Target, UPF0125 protein E2O38_07055 from Pseudomonadota: MAVASKSGRNVTIEVAYAASTREQVVVSFNIPLGSTVEHAIRVSGILDRFPHIDLSADVVGIFGQRASLKDTVSNGDRVEIYRSLVIDPKQARKCRAGQARKPKDKRR
Starting binder, an antibody Fv with heavy chain HC and light chain LC: VH: EVQLVESGGGLIQPGGSLRLSCAASGLDIENKSMSWVRQAPGKGLEWVSVIRALDFIQYADSVKGRFTISRDNSKNTLYLQMNSLRAEDTAVYYCARNLGYFDSWGQGTLVTVSS VL: DIQMTQSPSSLSASVGDRVTITCQASQDIYNQLNWYQQKPGKAPKLLIYDATKLHTGVPSRFSGSGSGTDFTFTISSLQPEDIATYYCQQGYQFPRTFGQGTRLEIK

Predicted starting complex, target first:
Amino acid sequence: MAVASKSGRNVTIEVAYAASTREQVVVSFNIPLGSTVEHAIRVSGILDRFPHIDLSADVVGIFGQRASLKDTVSNGDRVEIYRSLVIDPKQARKCRAGQARKPKDKRR
Amino acid sequence: EVQLVESGGGLIQPGGSLRLSCAASGLDIENKSMSWVRQAPGKGLEWVSVIRALDFIQYADSVKGRFTISRDNSKNTLYLQMNSLRAEDTAVYYCARNLGYFDSWGQGTLVTVSS
Amino acid sequence: DIQMTQSPSSLSASVGDRVTITCQASQDIYNQLNWYQQKPGKAPKLLIYDATKLHTGVPSRFSGSGSGTDFTFTISSLQPEDIATYYCQQGYQFPRTFGQGTRLEIK
């Protein structure tokens, strides 16, 4: 179902994806109040840019905390998509070390 | 391989209406983020509108309430319905695929609003 | 809205020169900065996306750098076919906004 930006209240969120240990894509946009993490990710366009992302396998989070695709987002949230841990062990070590991430400890 | 072809531009008086079309090939526009971007003669580029996945829509403030973006997935065609046209809407209108960056552009269609 | 300011507005350079254009965003846009080339009567053409990444088929003499608010576009050795207007554009948030453009001419 289409959710028109001209009706209801919107929240502003970010969606972030670490494309590599050195590259992070962060985008910001408005989305209707009550939208889910999954809606936010799909509307962000991240899946079009990185078609290998598999939401059934990849972990998502809000402010560095693991989240469900069905969770709702709030104004100022950063939704994060983490690379699958079934990839190259070198990538998994880098992700575990947190070198490519800048998680938030407060709502933004 | 991606081709976007705009049509429907022309000369119109202030207050008039036009509908622009953008026929896509080499790209299925269903659930893709597609934008209209315009350029007034001799001026820079101005984003106009986007239709995104799940048909989330946004407009530039300058056109909000007057323009309506839509698409027909069966014809693989993006539309821009422009109502209550003003002289400042005079521009070449491009359709483009939006990935945050615009990697595919049509050739543009000229809309001239003049009394 | 995020304002994008390009410098210079125009420049002339000789074939073989190194050309540099800068773009400043009014707020942090991370690496979400893109560069386009537009020749008269043609649609813009994407050259560089995400500040530094070269779009497919774009010659390696074109490059980009920067992050945050300050970005640079460079042509390492200007060629005659590079006469065009160049635009930066932020892809961080809506509305997408462009710099005012830089007209590049050959001396």

Residues were numbered sequentially along each chain. No binding was measured in this work; the structures and the effects of every mutation were computed predictions. The site on the target combined a strand running from E23 to I31, flanked by E14 and R78, with a helix bearing H39, R42 and V43 and a loop containing D48 and R49. It therefore offered an apolar strip (V25, V26, V27, F29) bordered by charges of both signs.

In the starting model, HC covered the helix and loop. R52 and F56 packed on V43, R52 also hydrogen-bonded to the V43 backbone, L54 lay against H39, and L99 and Y101 packed on R49. LC covered the strand. Y92 hydrogen-bonded to E14 and packed on V26, V27 and S28, Y30 reached V26 and R78, Q32 hydrogen-bonded to R49, and D50 and K53 formed salt bridges with R49 and E23. This starting binder was the first working design, the reference for each mutant until another replaced it.

The first mutant combined D55P, I57F and Y101I in HC. For this variant, binding to the target probably deteriorated, and by a large margin, so the working design stood. D55 had packed on A2, I57 had only brushed V3, and Y101 had packed on R49. The model could not place the mutant reliably, which left no new contacts to read. Loss of the aromatic ring facing R49 may have contributed, but the three mutations were not separated.

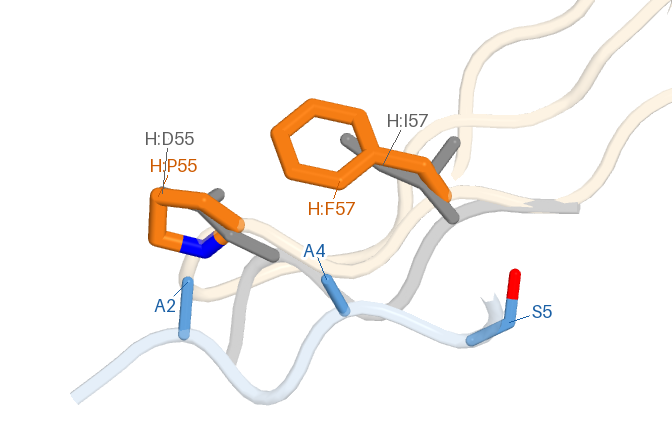
Close-up of D55P and I57F in HC near A2, A4 and S5 of the target, laid onto the earlier pose, with old side chains in gray, new ones in orange and target residues in blue. The close-ups each come from a single predicted structure, whose polar contacts are dashed; only those that persist from model to model count as bonds in the text.

Y101W in HC was next combined with Y92F and F94S in LC. In this binder, the three mutations were predicted to reduce binding greatly, and none was kept. Y92 had joined a hydrogen bond to E14 with packing on V26, V27 and S28, whereas F94 had touched S28 and F29 only lightly. No trustworthy interface was modelled afterwards. Phenylalanine lacks the hydroxyl of tyrosine, so a lost bond to E14 is one plausible cause among several.

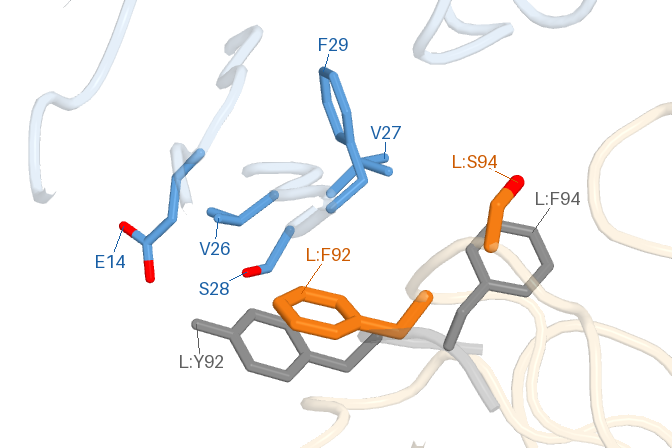
Close-up of Y92F and F94S in LC near E14, V26, V27, S28 and F29 of the target.

The following mutant paired D28N in HC with Q32L in LC. Against the target, it was predicted to perform far worse than the working design, which was retained. D28 had made no lasting contact with the target, while Q32 had hydrogen-bonded to R49. Leucine cannot form such a bond, which may have mattered, although the binding mode was too uncertain to confirm it.

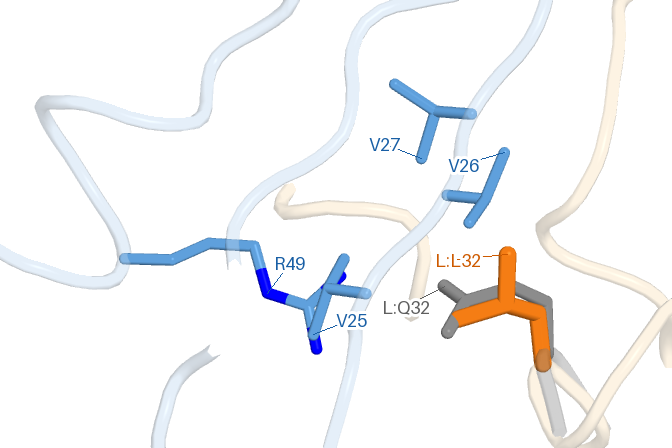
Close-up of Q32L in LC near V25, V26, V27 and R49 of the target, laid onto the earlier pose.

N31G, R52Q and F56W were then introduced together in HC. With them, the predicted affinity of the binder for the target rose, and all three were carried into the working design. G31 stayed at the edge of D48, as N31 had. Q52 kept the hydrogen bond to the V43 backbone and the packing on V43 but lost F29. W56 packed on P32 and V43, no longer on V3 or I31. The contacts did not become more numerous, so they do not explain the gain, nor do they show which mutation produced it.

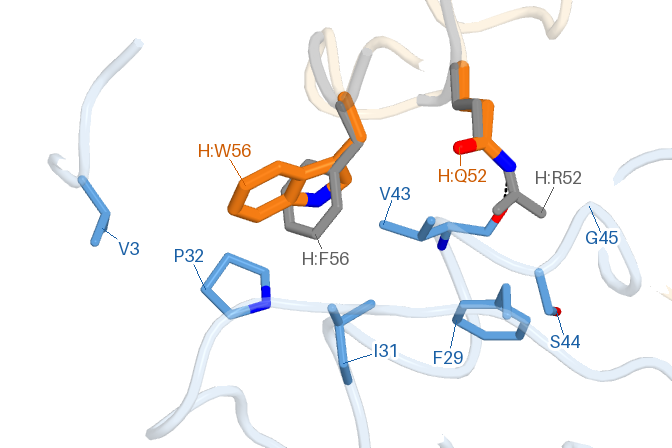
Close-up of F56W and R52Q in HC near F29, I31, P32 and V43 of the target.

D50M and K53Y in LC came next. Together they were likely a severe setback by prediction, and neither was adopted. D50 had formed a salt bridge with R49, and K53 had done the same with E23 while packing on it. Both replacements were uncharged, so the probable loss of two charge pairs offers a simple explanation, though the mutant's own pose could not be trusted.

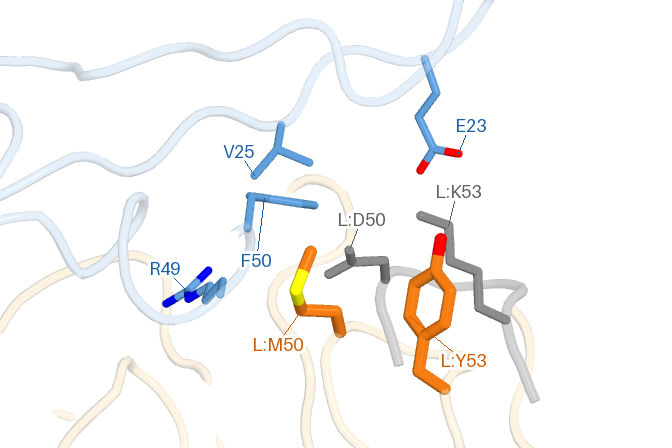
Close-up of D50M and K53Y in LC near E23, V25, R49 and F50 of the target.

Another mutant carried S33I and Y101V in HC with D50L in LC. For this variant, binding to the target probably deteriorated sharply, and the working design was unchanged. S33 had lain loosely beside D48, whereas Y101 and D50 had both engaged R49, by packing and by a salt bridge. Aliphatic side chains at 101 and 50 offered R49 neither a ring nor a negative charge. That may underlie the failure to obtain a dependable pose, but the share of each mutation is unknown.

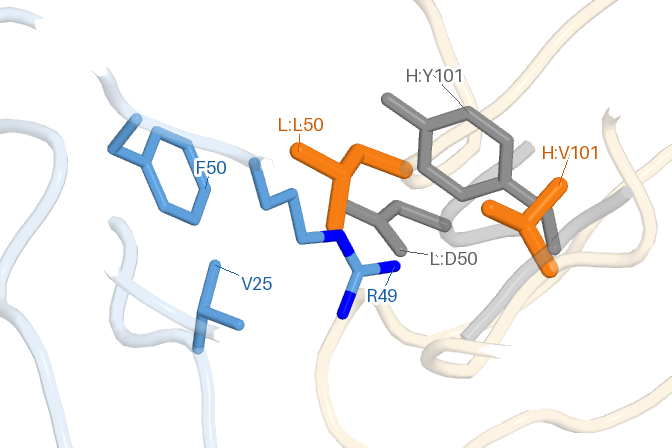
Close-up of D50L in LC and Y101V in HC near V25, R49 and F50 of the target.

K32E and Y101Q in HC were combined with K53H in LC. In this binder, they were predicted to reduce binding strongly, and all three were dropped. K32 had sat near D48, Y101 had packed on R49, and K53 had paired with E23. Glutamate at position 32 would place a negative charge near the negative D48, a likely source of repulsion. No reliable complex was modelled to test this.

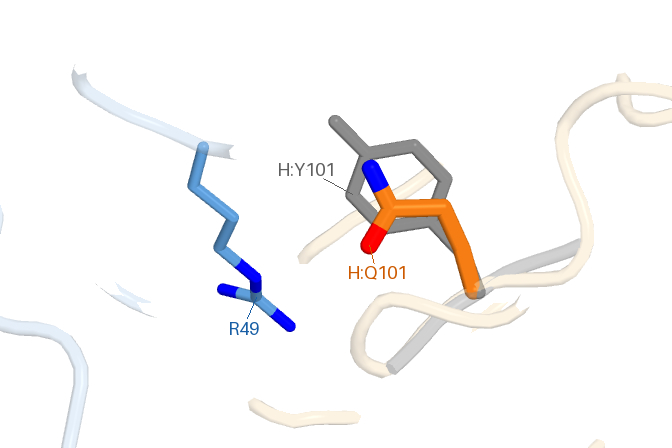
Close-up of Y101Q in HC near R49 of the target, laid onto the earlier pose.

Y101F in HC was next joined by T52D in LC. Against the target, this mutant was predicted to perform better than the working design, and it took that place with both mutations. F101 still packed on R49 without the hydroxyl, and D52, like T52, made no lasting contact. Hydrogen bonds to R49 from the L99 backbone and from Q32 of LC disappeared. The listed contacts thus leave the improvement unexplained.

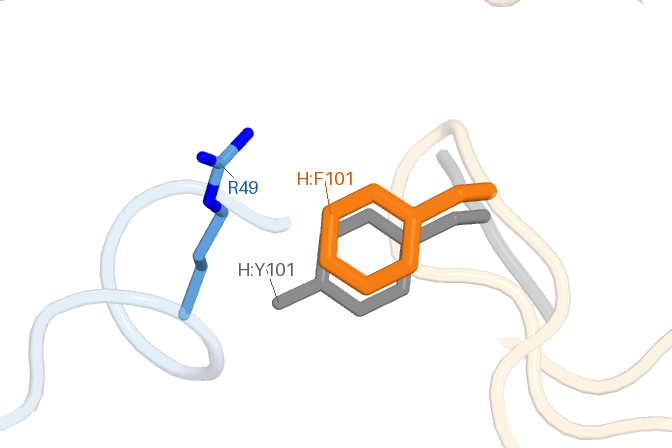
Close-up of Y101F in HC near R49 of the target.

Q32L in LC was then tested alone. With it introduced, the predicted affinity of the binder for the target fell, and Q32 was kept. In the working design Q32 had rested lightly against residues from Q24 to V27 and against R49; L32 instead packed on V26. The extra apolar contact evidently did not compensate, perhaps because a polar side chain suits the surroundings of R49 better.

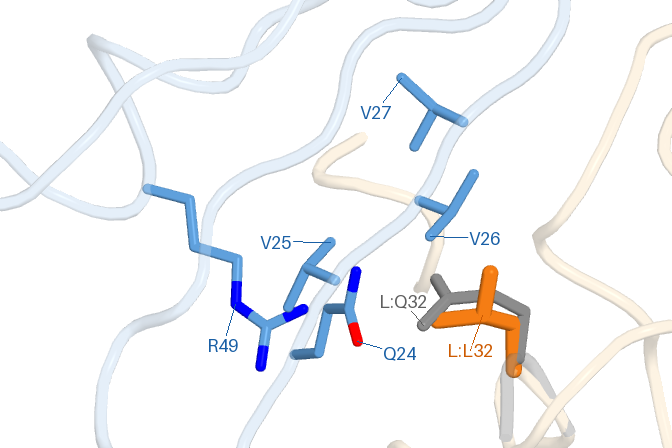
Close-up of Q32L in LC near Q24, V25, V26, V27 and R49 of the target.

The next mutant held Q52L and W56F in HC and F94Y in LC. By prediction the combination was likely a wash, and the working design was left as it stood. L52 still packed on V43 but lost the hydrogen bond to its backbone. F56 kept I31, P32 and V43 while giving up N10 and N30, including a hydrogen bond to the N30 backbone. Y94 moved from F29 to a light touch on S28. These losses were either of little consequence or offset elsewhere; the contacts do not say which.

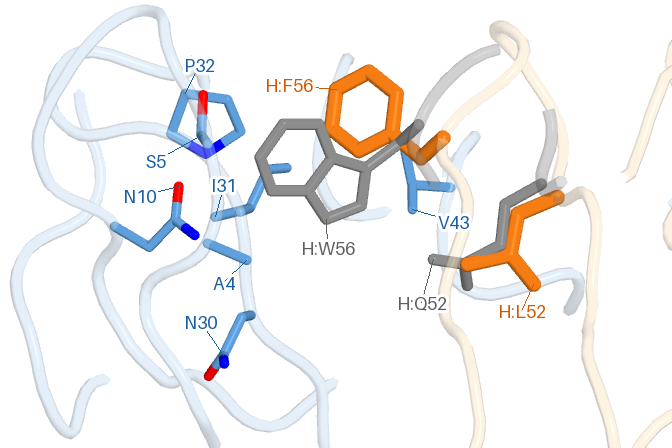
Close-up of W56F and Q52L in HC near N10, N30, I31, P32 and V43 of the target.

K32T and I57R in HC were accompanied by G91E in LC. For this variant, binding to the target probably deteriorated, again by a wide margin, and no mutation was retained. K32 had packed on D48, while I57 and G91 had only grazed A4 and V27. Threonine removed the positive charge facing D48, which may have contributed, but two new charged side chains arrived as well and the model gave no firm placement.

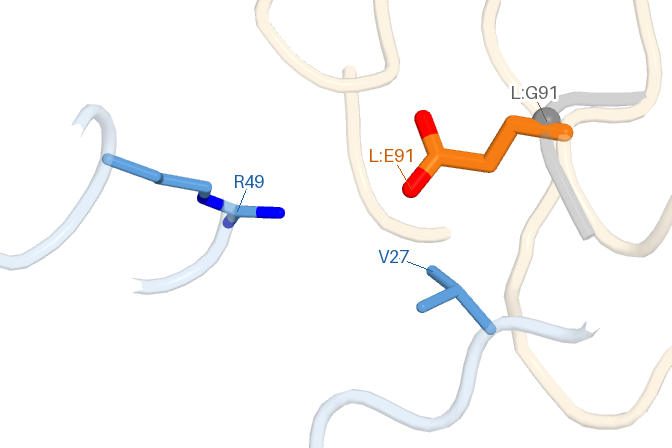
Close-up of G91E in LC near V27 and R49 of the target, laid onto the earlier pose.

D55K in HC was combined with Y30F and Y92M in LC. In this binder, the three mutations were predicted to reduce binding greatly, and the working design persisted. D55 had no steady partner on the target. Y30 had hydrogen-bonded to R78 and packed on V26, and Y92 had bonded to E14 and packed along the strand. Neither replacement carries a hydroxyl, so loss of those polar contacts is a reasonable inference, although no credible interface was modelled.

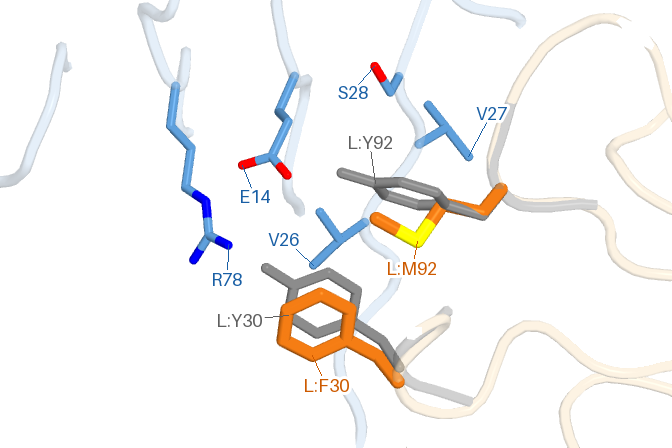
Close-up of Y92M and Y30F in LC near E14, V26, V27, S28 and R78 of the target.

D103S in HC was made as a single mutation. Against the target, the mutant was predicted to perform better than the working design, and S103 was carried forward. Neither D103 nor S103 touched the target, but the modelled pose shifted. R97 gained a salt bridge with D48, the S33 backbone a hydrogen bond to D48, and W56 packing on F29; L54 lost H39 and R42. Removing a negative charge from the loop that holds R97 may have left R97 freer to pair with D48.

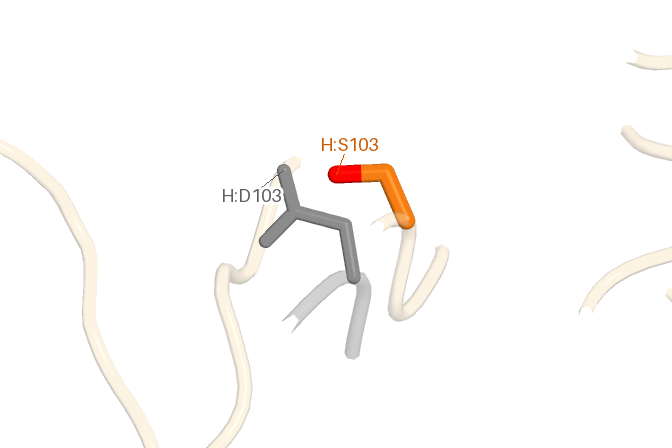
Close-up of D103S in HC, where no target residue lies close enough to be drawn.

L99F and F101L in HC were then combined with D52Y in LC. With these introduced, the predicted affinity of the binder for the target fell, and none was accepted. F99 kept R49 but lost D48, and L101 scarcely reached R49. D52, which by now formed a salt bridge with R22, gave way to a tyrosine hydrogen-bonded to E23. Loss of the charge pair with R22 may have weighed on the result, as may the weaker hold on R49.

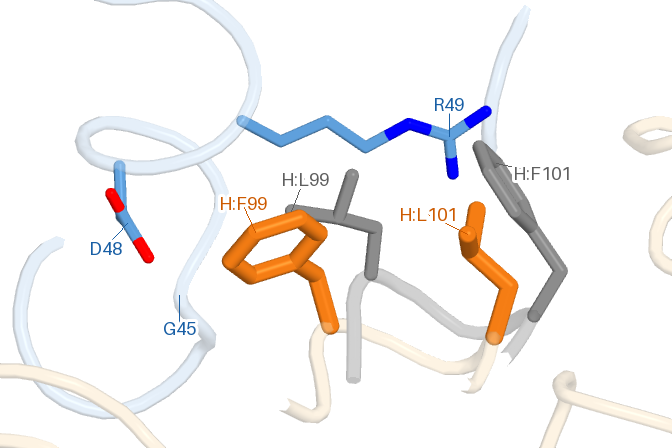
Close-up of L99F and F101L in HC near G45, D48 and R49 of the target.

F101Y in HC and D52T in LC were introduced together. By prediction the pair was likely a setback, and F101 and D52 remained. Y101 still packed on R49, whereas T52 had no steady contact in place of the salt bridge with R22. The S33 backbone bond to D48 and the Y30 bond to E14 were also lost. The missing charge at position 52 is the clearer local change, but the two mutations were not tested apart.

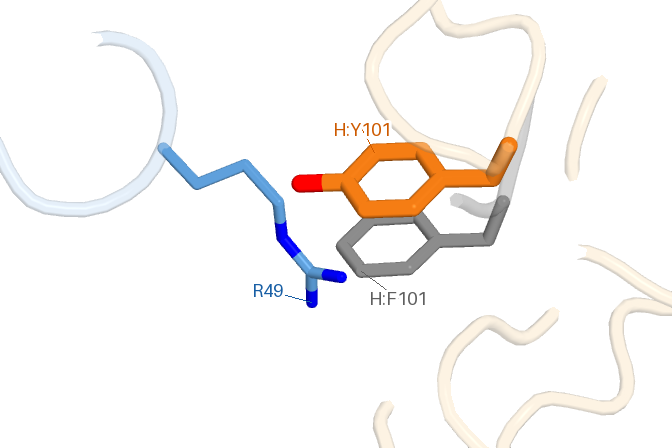
Close-up of F101Y in HC near R49 of the target.

The best design overall was therefore the D103S mutant, which also carried N31G, R52Q, F56W and Y101F in HC and T52D in LC. It was predicted to bind far better than the starting binder, with moderate confidence in its interface.

Final binder, HC and LC: VH: EVQLVESGGGLIQPGGSLRLSCAASGLDIEGKSMSWVRQAPGKGLEWVSVIQALDWIQYADSVKGRFTISRDNSKNTLYLQMNSLRAEDTAVYYCARNLGFFSSWGQGTLVTVSS VL: DIQMTQSPSSLSASVGDRVTITCQASQDIYNQLNWYQQKPGKAPKLLIYDADKLHTGVPSRFSGSGSGTDFTFTISSLQPEDIATYYCQQGYQFPRTFGQGTRLEIK

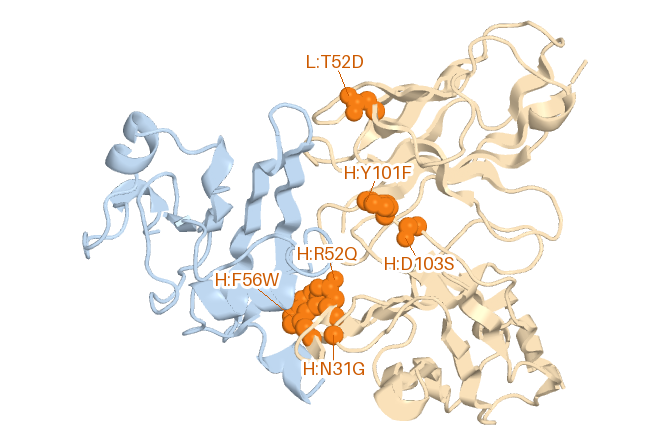
The whole final complex, with the target in pale blue, the binder in pale orange and the side chains that differ from the start as orange spheres.

Taken together, the predictions favored a binder that matched the charges around the strand while keeping aromatic side chains on its apolar face. In LC, Y92 and Y30 served both needs, and variants without their hydroxyls fared badly, though always alongside other mutations. Acidic residues suited positions 50 and 52, opposite R49 and R22, and lysine suited position 53, beside E23; uncharged replacements there accompanied losses, again never in isolation. Q32 was better supported, since leucine alone lowered predicted binding.

In HC, the predictions favored a positive charge near D48, from K32 and R97, and a phenylalanine at 101 against R49. Aliphatic or polar substitutes at 101 appeared only in weaker mutants, as did tryptophan, so an aromatic ring alone was no guarantee. Position 56 called for a large aromatic side chain near V43, with tryptophan and phenylalanine not clearly distinguished. Glutamine at 52 could bond to the V43 backbone, yet leucine was tolerated in one combination. Serine at 103, tested alone, was favored over aspartate without touching the target. What the predictions advised against was acidic side chains facing D48, and the exchange of charged partners of R22, E23 or R49 for neutral ones.